A valine on a β-strand of YlxQ, a putative ribosomal protein from Clostridia, offers both a greasy side chain to lean on and a backbone to pair with. Here a nanobody that sits over this strand and the neighbouring helices is edited, and each variant is compared with the running best. All structures and changes in binding are predictions; nothing was measured.

Target sequence: MNNMKNIYSLLGISQKAGKVVSGETKTEWAVRRGKVNLVIIAADSSENTIKKFITLCQNYNVEYRVFGEKDKIGHSIGKNRRAVIAISDPNLTKVIIAKIDSKQFC

Starting nanobody: QVQLVETGGGLVQTGGSLRLSCKASGRTAHVLVMGWFRQAPGKERDFVAKIILVLDETTYADSVKGRFTISRDNASNMVYLLMNNLKPEDTAVYYCAASRYITINMPSPSQYDYWGQGTQVTVSS

Computed backbone of the complex, before any changes:
Amino acid sequence: MNNMKNIYSLLGISQKAGKVVSGETKTEWAVRRGKVNLVIIAADSSENTIKKFITLCQNYNVEYRVFGEKDKIGHSIGKNRRAVIAISDPNLTKVIIAKIDSKQFC
Amino acid sequence: QVQLVETGGGLVQTGGSLRLSCKASGRTAHVLVMGWFRQAPGKERDFVAKIILVLDETTYADSVKGRFTISRDNASNMVYLLMNNLKPEDTAVYYCAASRYITINMPSPSQYDYWGQGTQVTVSS
Repeated sequence: MNNMKNIYSLLGISQKAGKVVSGETKTEWAVRRGKVNLVIIAADSSENTIKKFITLCQNYNVEYRVFGEKDKIGHSIGKNRRAVIAISDPNLTKVIIAKIDSKQFC
Repeated sequence: QVQLVETGGGLVQTGGSLRLSCKASGRTAHVLVMGWFRQAPGKERDFVAKIILVLDETTYADSVKGRFTISRDNASNMVYLLMNNLKPEDTAVYYCAASRYITINMPSPSQYDYWGQGTQVTVSS
């Protein structure tokens, strides 16, 4: 599962670069304002949260992925549990998406 | 873990119809996507259709659009593939697949966590 560890590490790098918005309220605002390139929704989030953010991203033409766990996402960026985060950098987005999309989930 | 069991395969004449069923059991609460793939002899396992369960959003391979319909019954954890106007080139083993994650497009078998054993569909001339 090296790709899972690499994805969480990229989230940490993104946070150190000042390129992460975290939390449901801040992320929703950032999507509506066109400030983010990728939204990551934790796969263990409630069904209502997942549906809300997928629909939001679709409406605003923002890339999204449902991936990972709240605890691990939060930990990767030095915070508590996070159901939703966003990446505000096009280059980091491309690398993160490539890692997520190439991953064999098991 | 999640187990997937396909039923409904068989022999059908060109122009005919079949409905495949996939029952998901086990720890299904986090299954977010279910789909169908098929594999003809000597070929790779190819995408057929998927449904994002929380949205009821469906996607189809171009080769089956207008002929095949994916649907689900949330109460029974069932996903169906209704196959109409079947052609000999639809002959394949059909596999149900499921994922705990959503990535865009999801055309690759490697993006799915769980697989059924497959059911044979044979379309005769």

Residues are numbered sequentially along each chain, not by an antibody scheme, and swaps always refer to the binder. At the start, the binder's CDR3 loop lies against that valine, V66, and reaches the target's helix at I100 and D101. CDR2 meets another helix, from E47 to Q58, while CDR1 touches D44, I50 and V66.

## Variant 1: P107T

P107T is expected to enhance affinity greatly. Neither proline nor threonine at this CDR3 position holds a steady contact with the target, but the binder's I104 now rests against target D101 and makes a backbone hydrogen bond to it. Proline restricts the backbone, so replacing it may let the loop settle closer. This variant becomes the running best.

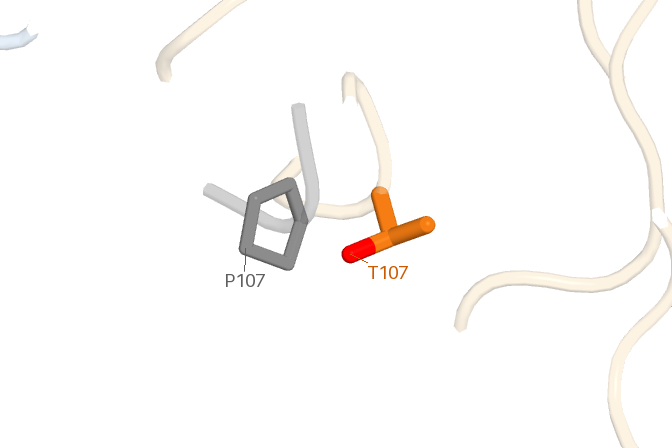
P107T, with the old side chain gray and the new one orange; target residues, blue in these close-ups, are too distant to appear here. Throughout, dashed lines are the polar contacts of just the one model drawn; the description keeps to bonds found in a majority of the models.

## Variant 2: T103I/I104R

With T103I/I104R, computed binding is essentially unchanged. Position 103 keeps target I100 and trades D101 for F105, a natural partner for isoleucine. Arginine at 104 only grazes target R65 and D101, losing the backbone hydrogen bond. A gain may offset a loss, but the pair cannot show that, and neither swap is kept.

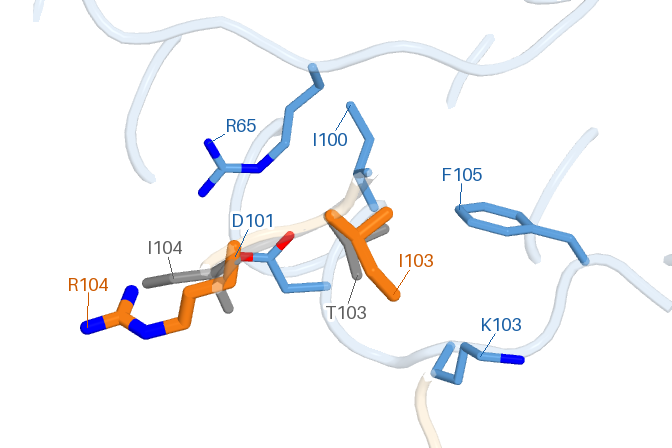
T103I/I104R beside target R65, I100, D101 and F105.

## Variant 3: I102Q

I102Q is expected to be a much weaker binder. In CDR3, I102 presses against target V66 and pairs with it backbone to backbone. With glutamine, the nanobody can no longer be placed reliably. Glutamine has the same backbone, so the likely problem is a polar amide on a hydrophobic surface.

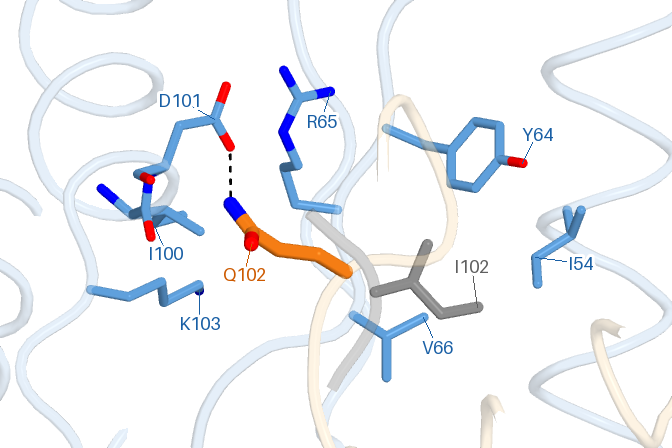
I102Q near target I54, Y64 and V66.

## Variant 4: I102V

Computed binding drops sharply with I102V, and again the model finds no dependable arrangement. Valine keeps isoleucine's greasy, branched character and is just one carbon smaller. Hydrophobicity alone therefore seems insufficient, and the fit against target V66 may need isoleucine's full reach.

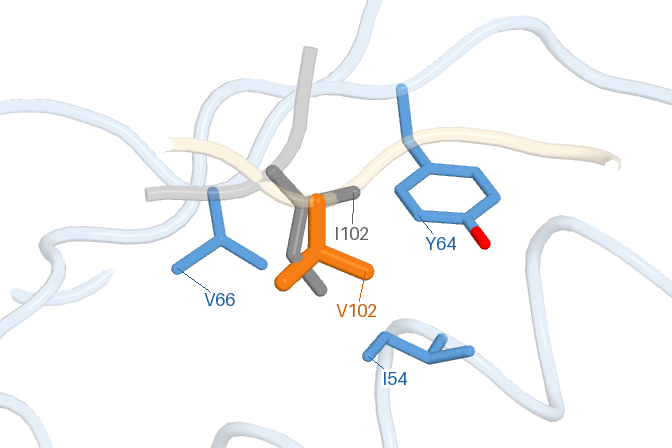
I102V facing target I54, Y64 and V66.

## Variant 5: H30I/L55E

H30I/L55E is expected to reduce affinity. Position 30, in CDR1, has no lasting target contact before or after. In CDR2, glutamate still lies against target I54, as leucine did, but brings a charge to a nonpolar neighbour. That is a plausible cost, though H30I may also contribute.

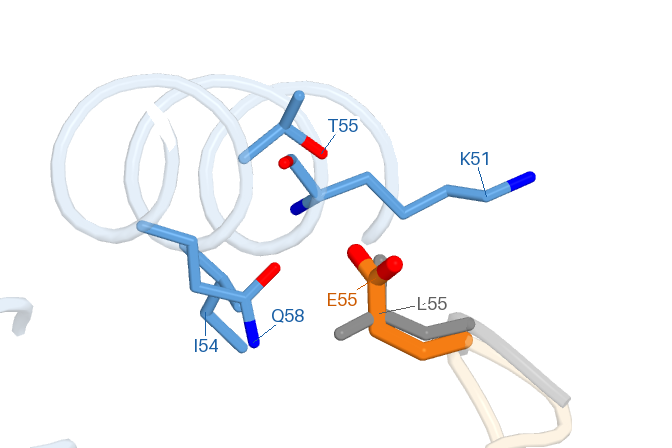
L55E among target K51, I54, T55 and Q58.

## Variant 6: Y101W

Y101W leaves predicted affinity about where it was. This CDR3 tyrosine touches target A43 and F67; tryptophan keeps F67 and reaches M4 instead of A43. Either aromatic ring appears to serve beside the phenylalanine, and the running best keeps tyrosine.

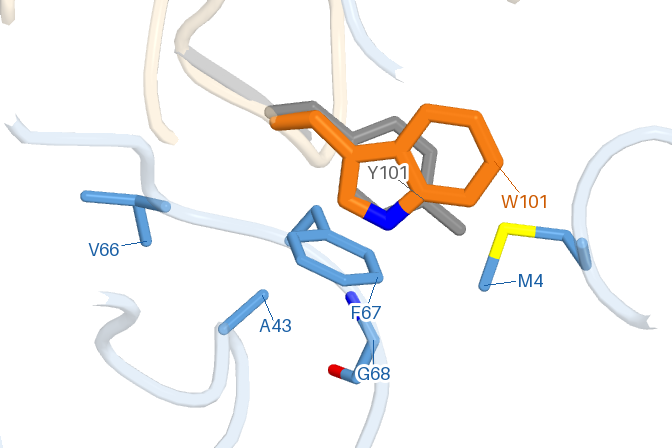
Y101W with target M4, A43 and F67.

## Variant 7: V54D

V54D is expected to reduce affinity severely. The binder's valine, in CDR2, nestles against target E47 and K51, whereas the aspartate variant has no well-defined placement. A nearby lysine might seem to invite an acid, but valine probably uses the carbon stems of these long residues, and aspartate could also be repelled by E47.

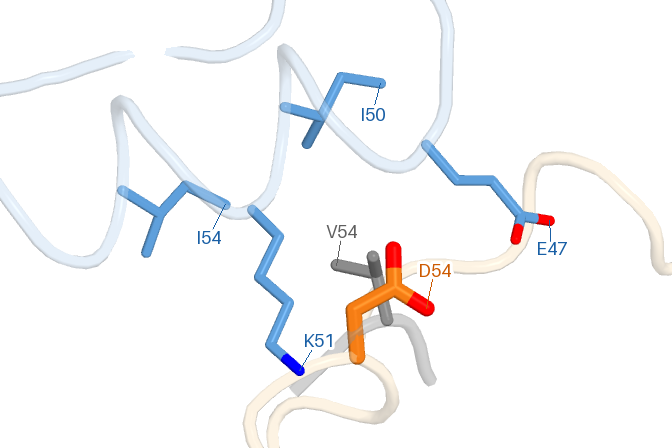
V54D alongside target E47, I50, K51 and I54.

## Variant 8: S110E

Computed binding holds steady with S110E. The CDR3 serine sits against target K103, while glutamate only brushes it. Opposite charges need not form a useful salt bridge, especially where water can surround both. Serine stays.

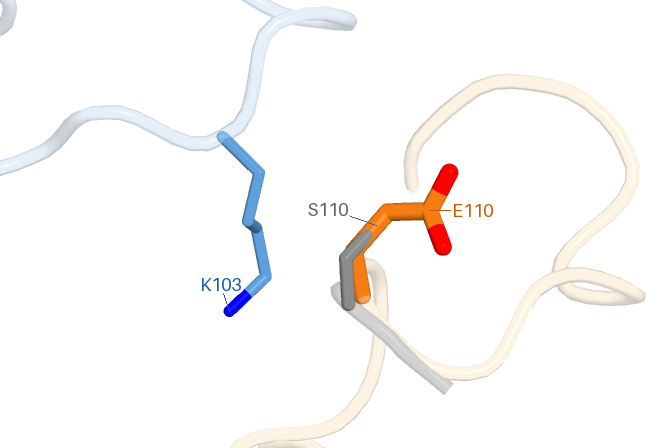
S110E next to target K103.

## Variant 9: L55Y

The L55Y variant is expected to be a far weaker binder. Leucine's contact with target I54 gives way to an uncertain complex. A long, rigid ring may fit poorly against the helix where a compact aliphatic side chain sits comfortably.

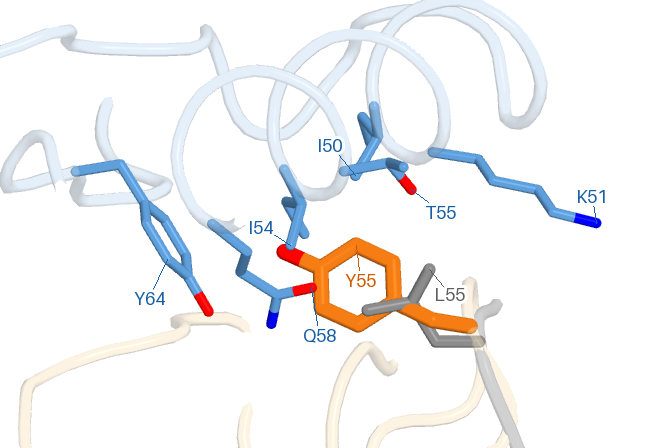
L55Y, laid onto the earlier design's pose, near target K51, I54 and Q58.

## Variant 10: L55D

With L55D, computed binding goes down steeply, and no trustworthy pose emerges. Aspartate is close to leucine in shape but would put a charge beside target I54, with less carbon stem than glutamate to cover it. Taken together, the swaps here suggest a need for a nonpolar side chain of moderate size.

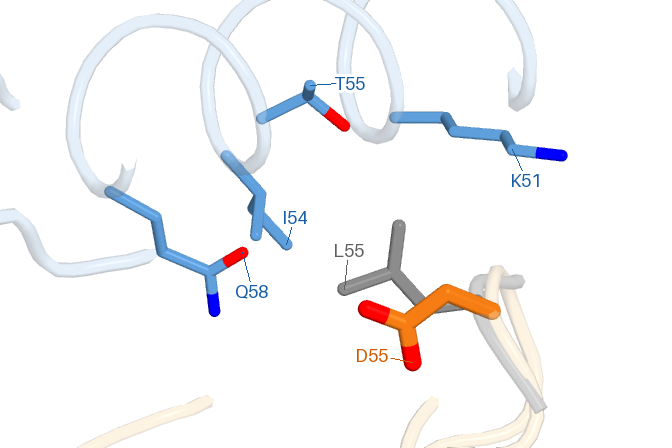
L55D by target K51, I54, T55 and Q58.

## Variant 11: S110L

S110L is expected to make little difference to affinity. Like glutamate, leucine keeps only a glancing contact with target K103. This position seems to lie at the rim, where neither charge nor grease earns much, and the swap is dropped.

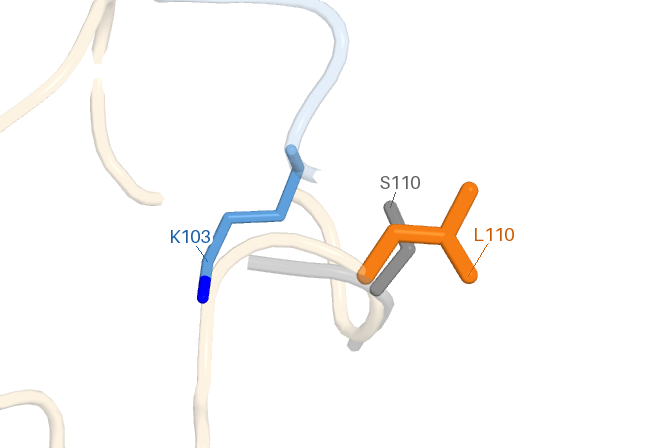
S110L next to target K103.

## Variant 12: I104A/S108R

I104A/S108R is expected to be a stronger binder. Alanine preserves both the backbone hydrogen bond and the close contact with target D101, so isoleucine's bulk appears unnecessary. Nearby in CDR3, serine's faint touch on target K103 disappears, and arginine finds no steady partner. The contacts do not explain the gain or assign it to either swap. Both join P107T in the running best.

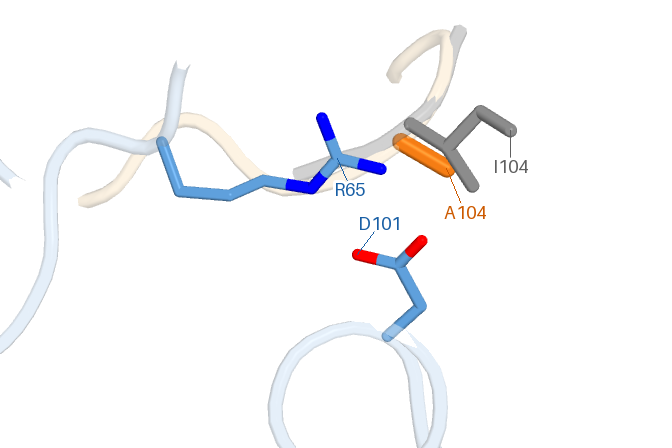
I104A near target R65 and D101.

## Variant 13: R100S/I102D

R100S/I102D is expected to reduce affinity drastically, leaving the nanobody's position unresolved. The binder's R100 only skimmed target A43, while I102 was closely engaged with V66. A charge on that hydrophobic patch is the likelier cause, given the earlier swaps at 102, but R100S is not tested alone.

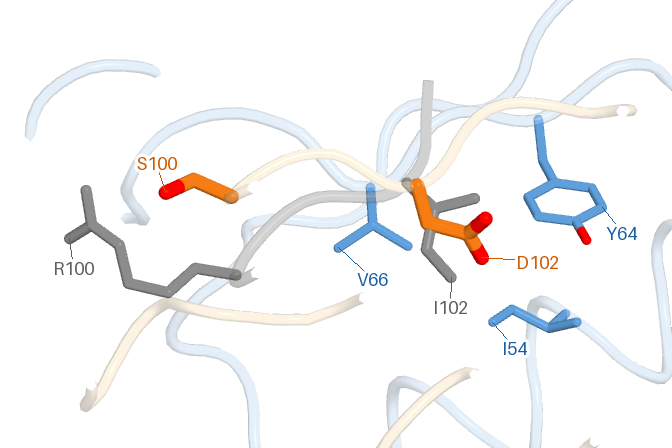
R100S/I102D, with target I54, Y64 and V66 drawn.

## Variant 14: I102W

Computed binding falls a long way with I102W, which also yields no reliable complex. Tryptophan is hydrophobic but may be too large to sit against target V66 while the backbones stay paired. With smaller, larger and polar replacements all faring badly, this spot seems to select for shape as well as chemistry.

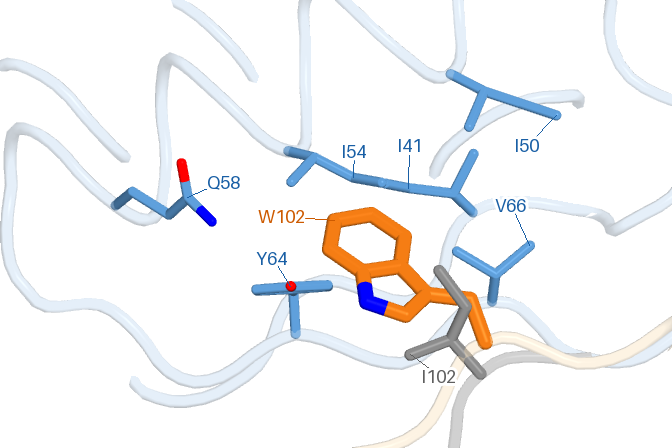
I102W, laid onto the earlier design's pose, among target I50, I54, Y64 and V66.

## Variant 15: S110E

S110E, now on the background carrying I104A/S108R, again leaves computed binding level. Glutamate makes only light contact with target K103, although the binder's Q111 now leans on that lysine. The rearrangement brings no evident benefit and is not carried forward.

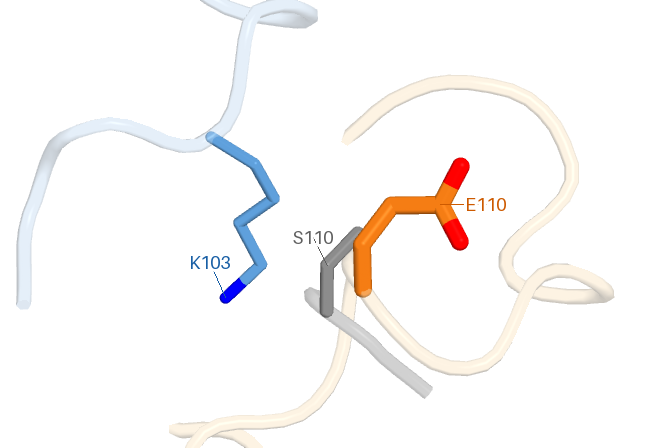
S110E in the updated background, beside target K103.

## Variant 16: L32W

L32W is expected to enhance affinity. In CDR1, leucine touched target I50 and V66. Tryptophan keeps I50, gives up V66, adds E47 and forms a hydrogen bond to the backbone of A43. Its broad ring and NH donor plausibly suit a place where nonpolar surface adjoins exposed backbone. The swap is kept.

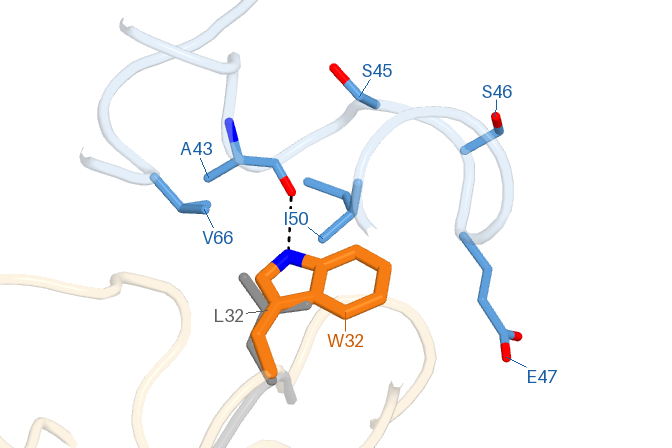
L32W with target A43, E47, I50 and V66.

## The resulting design

The best design overall carries L32W/I104A/P107T/S108R and is expected to be a much stronger binder than the start. In its confidently modelled interface, the binder's R108 also hydrogen-bonds to the backbone of target D101.

Final nanobody: QVQLVETGGGLVQTGGSLRLSCKASGRTAHVWVMGWFRQAPGKERDFVAKIILVLDETTYADSVKGRFTISRDNASNMVYLLMNNLKPEDTAVYYCAASRYITANMTRPSQYDYWGQGTQVTVSS

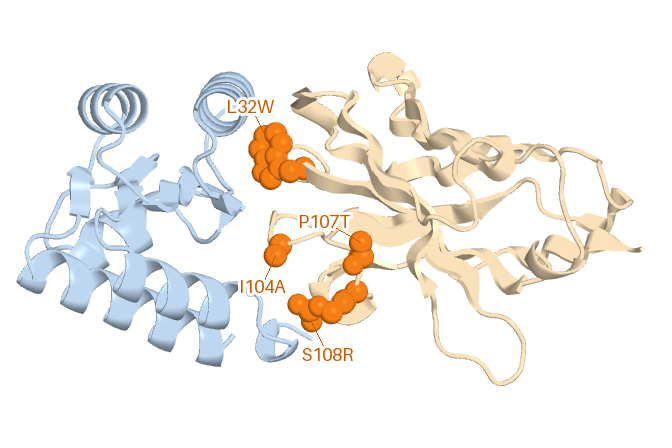
The final complex, with the target pale blue, the binder pale orange and the changed side chains as orange spheres.

## What this target wants

The predictions favor a closely fitted hydrophobic core: isoleucine at binder position 102, paired with target V66 and touching Y64; valine at 54 against target E47 and K51; and leucine at 55 against target I54. Around that core, they favor tryptophan at 32, by target A43 and I50, and accept either tyrosine or tryptophan at 101, by F67.

Near target D101, they favor threonine over proline at 107 and a backbone hydrogen bond from 104, where alanine suffices in the company of R108. Position 110 offers little to gain. The things to avoid, on these predictions, are acids at 54 or 55, a bulky ring at 55, and changes to the size or polarity of I102.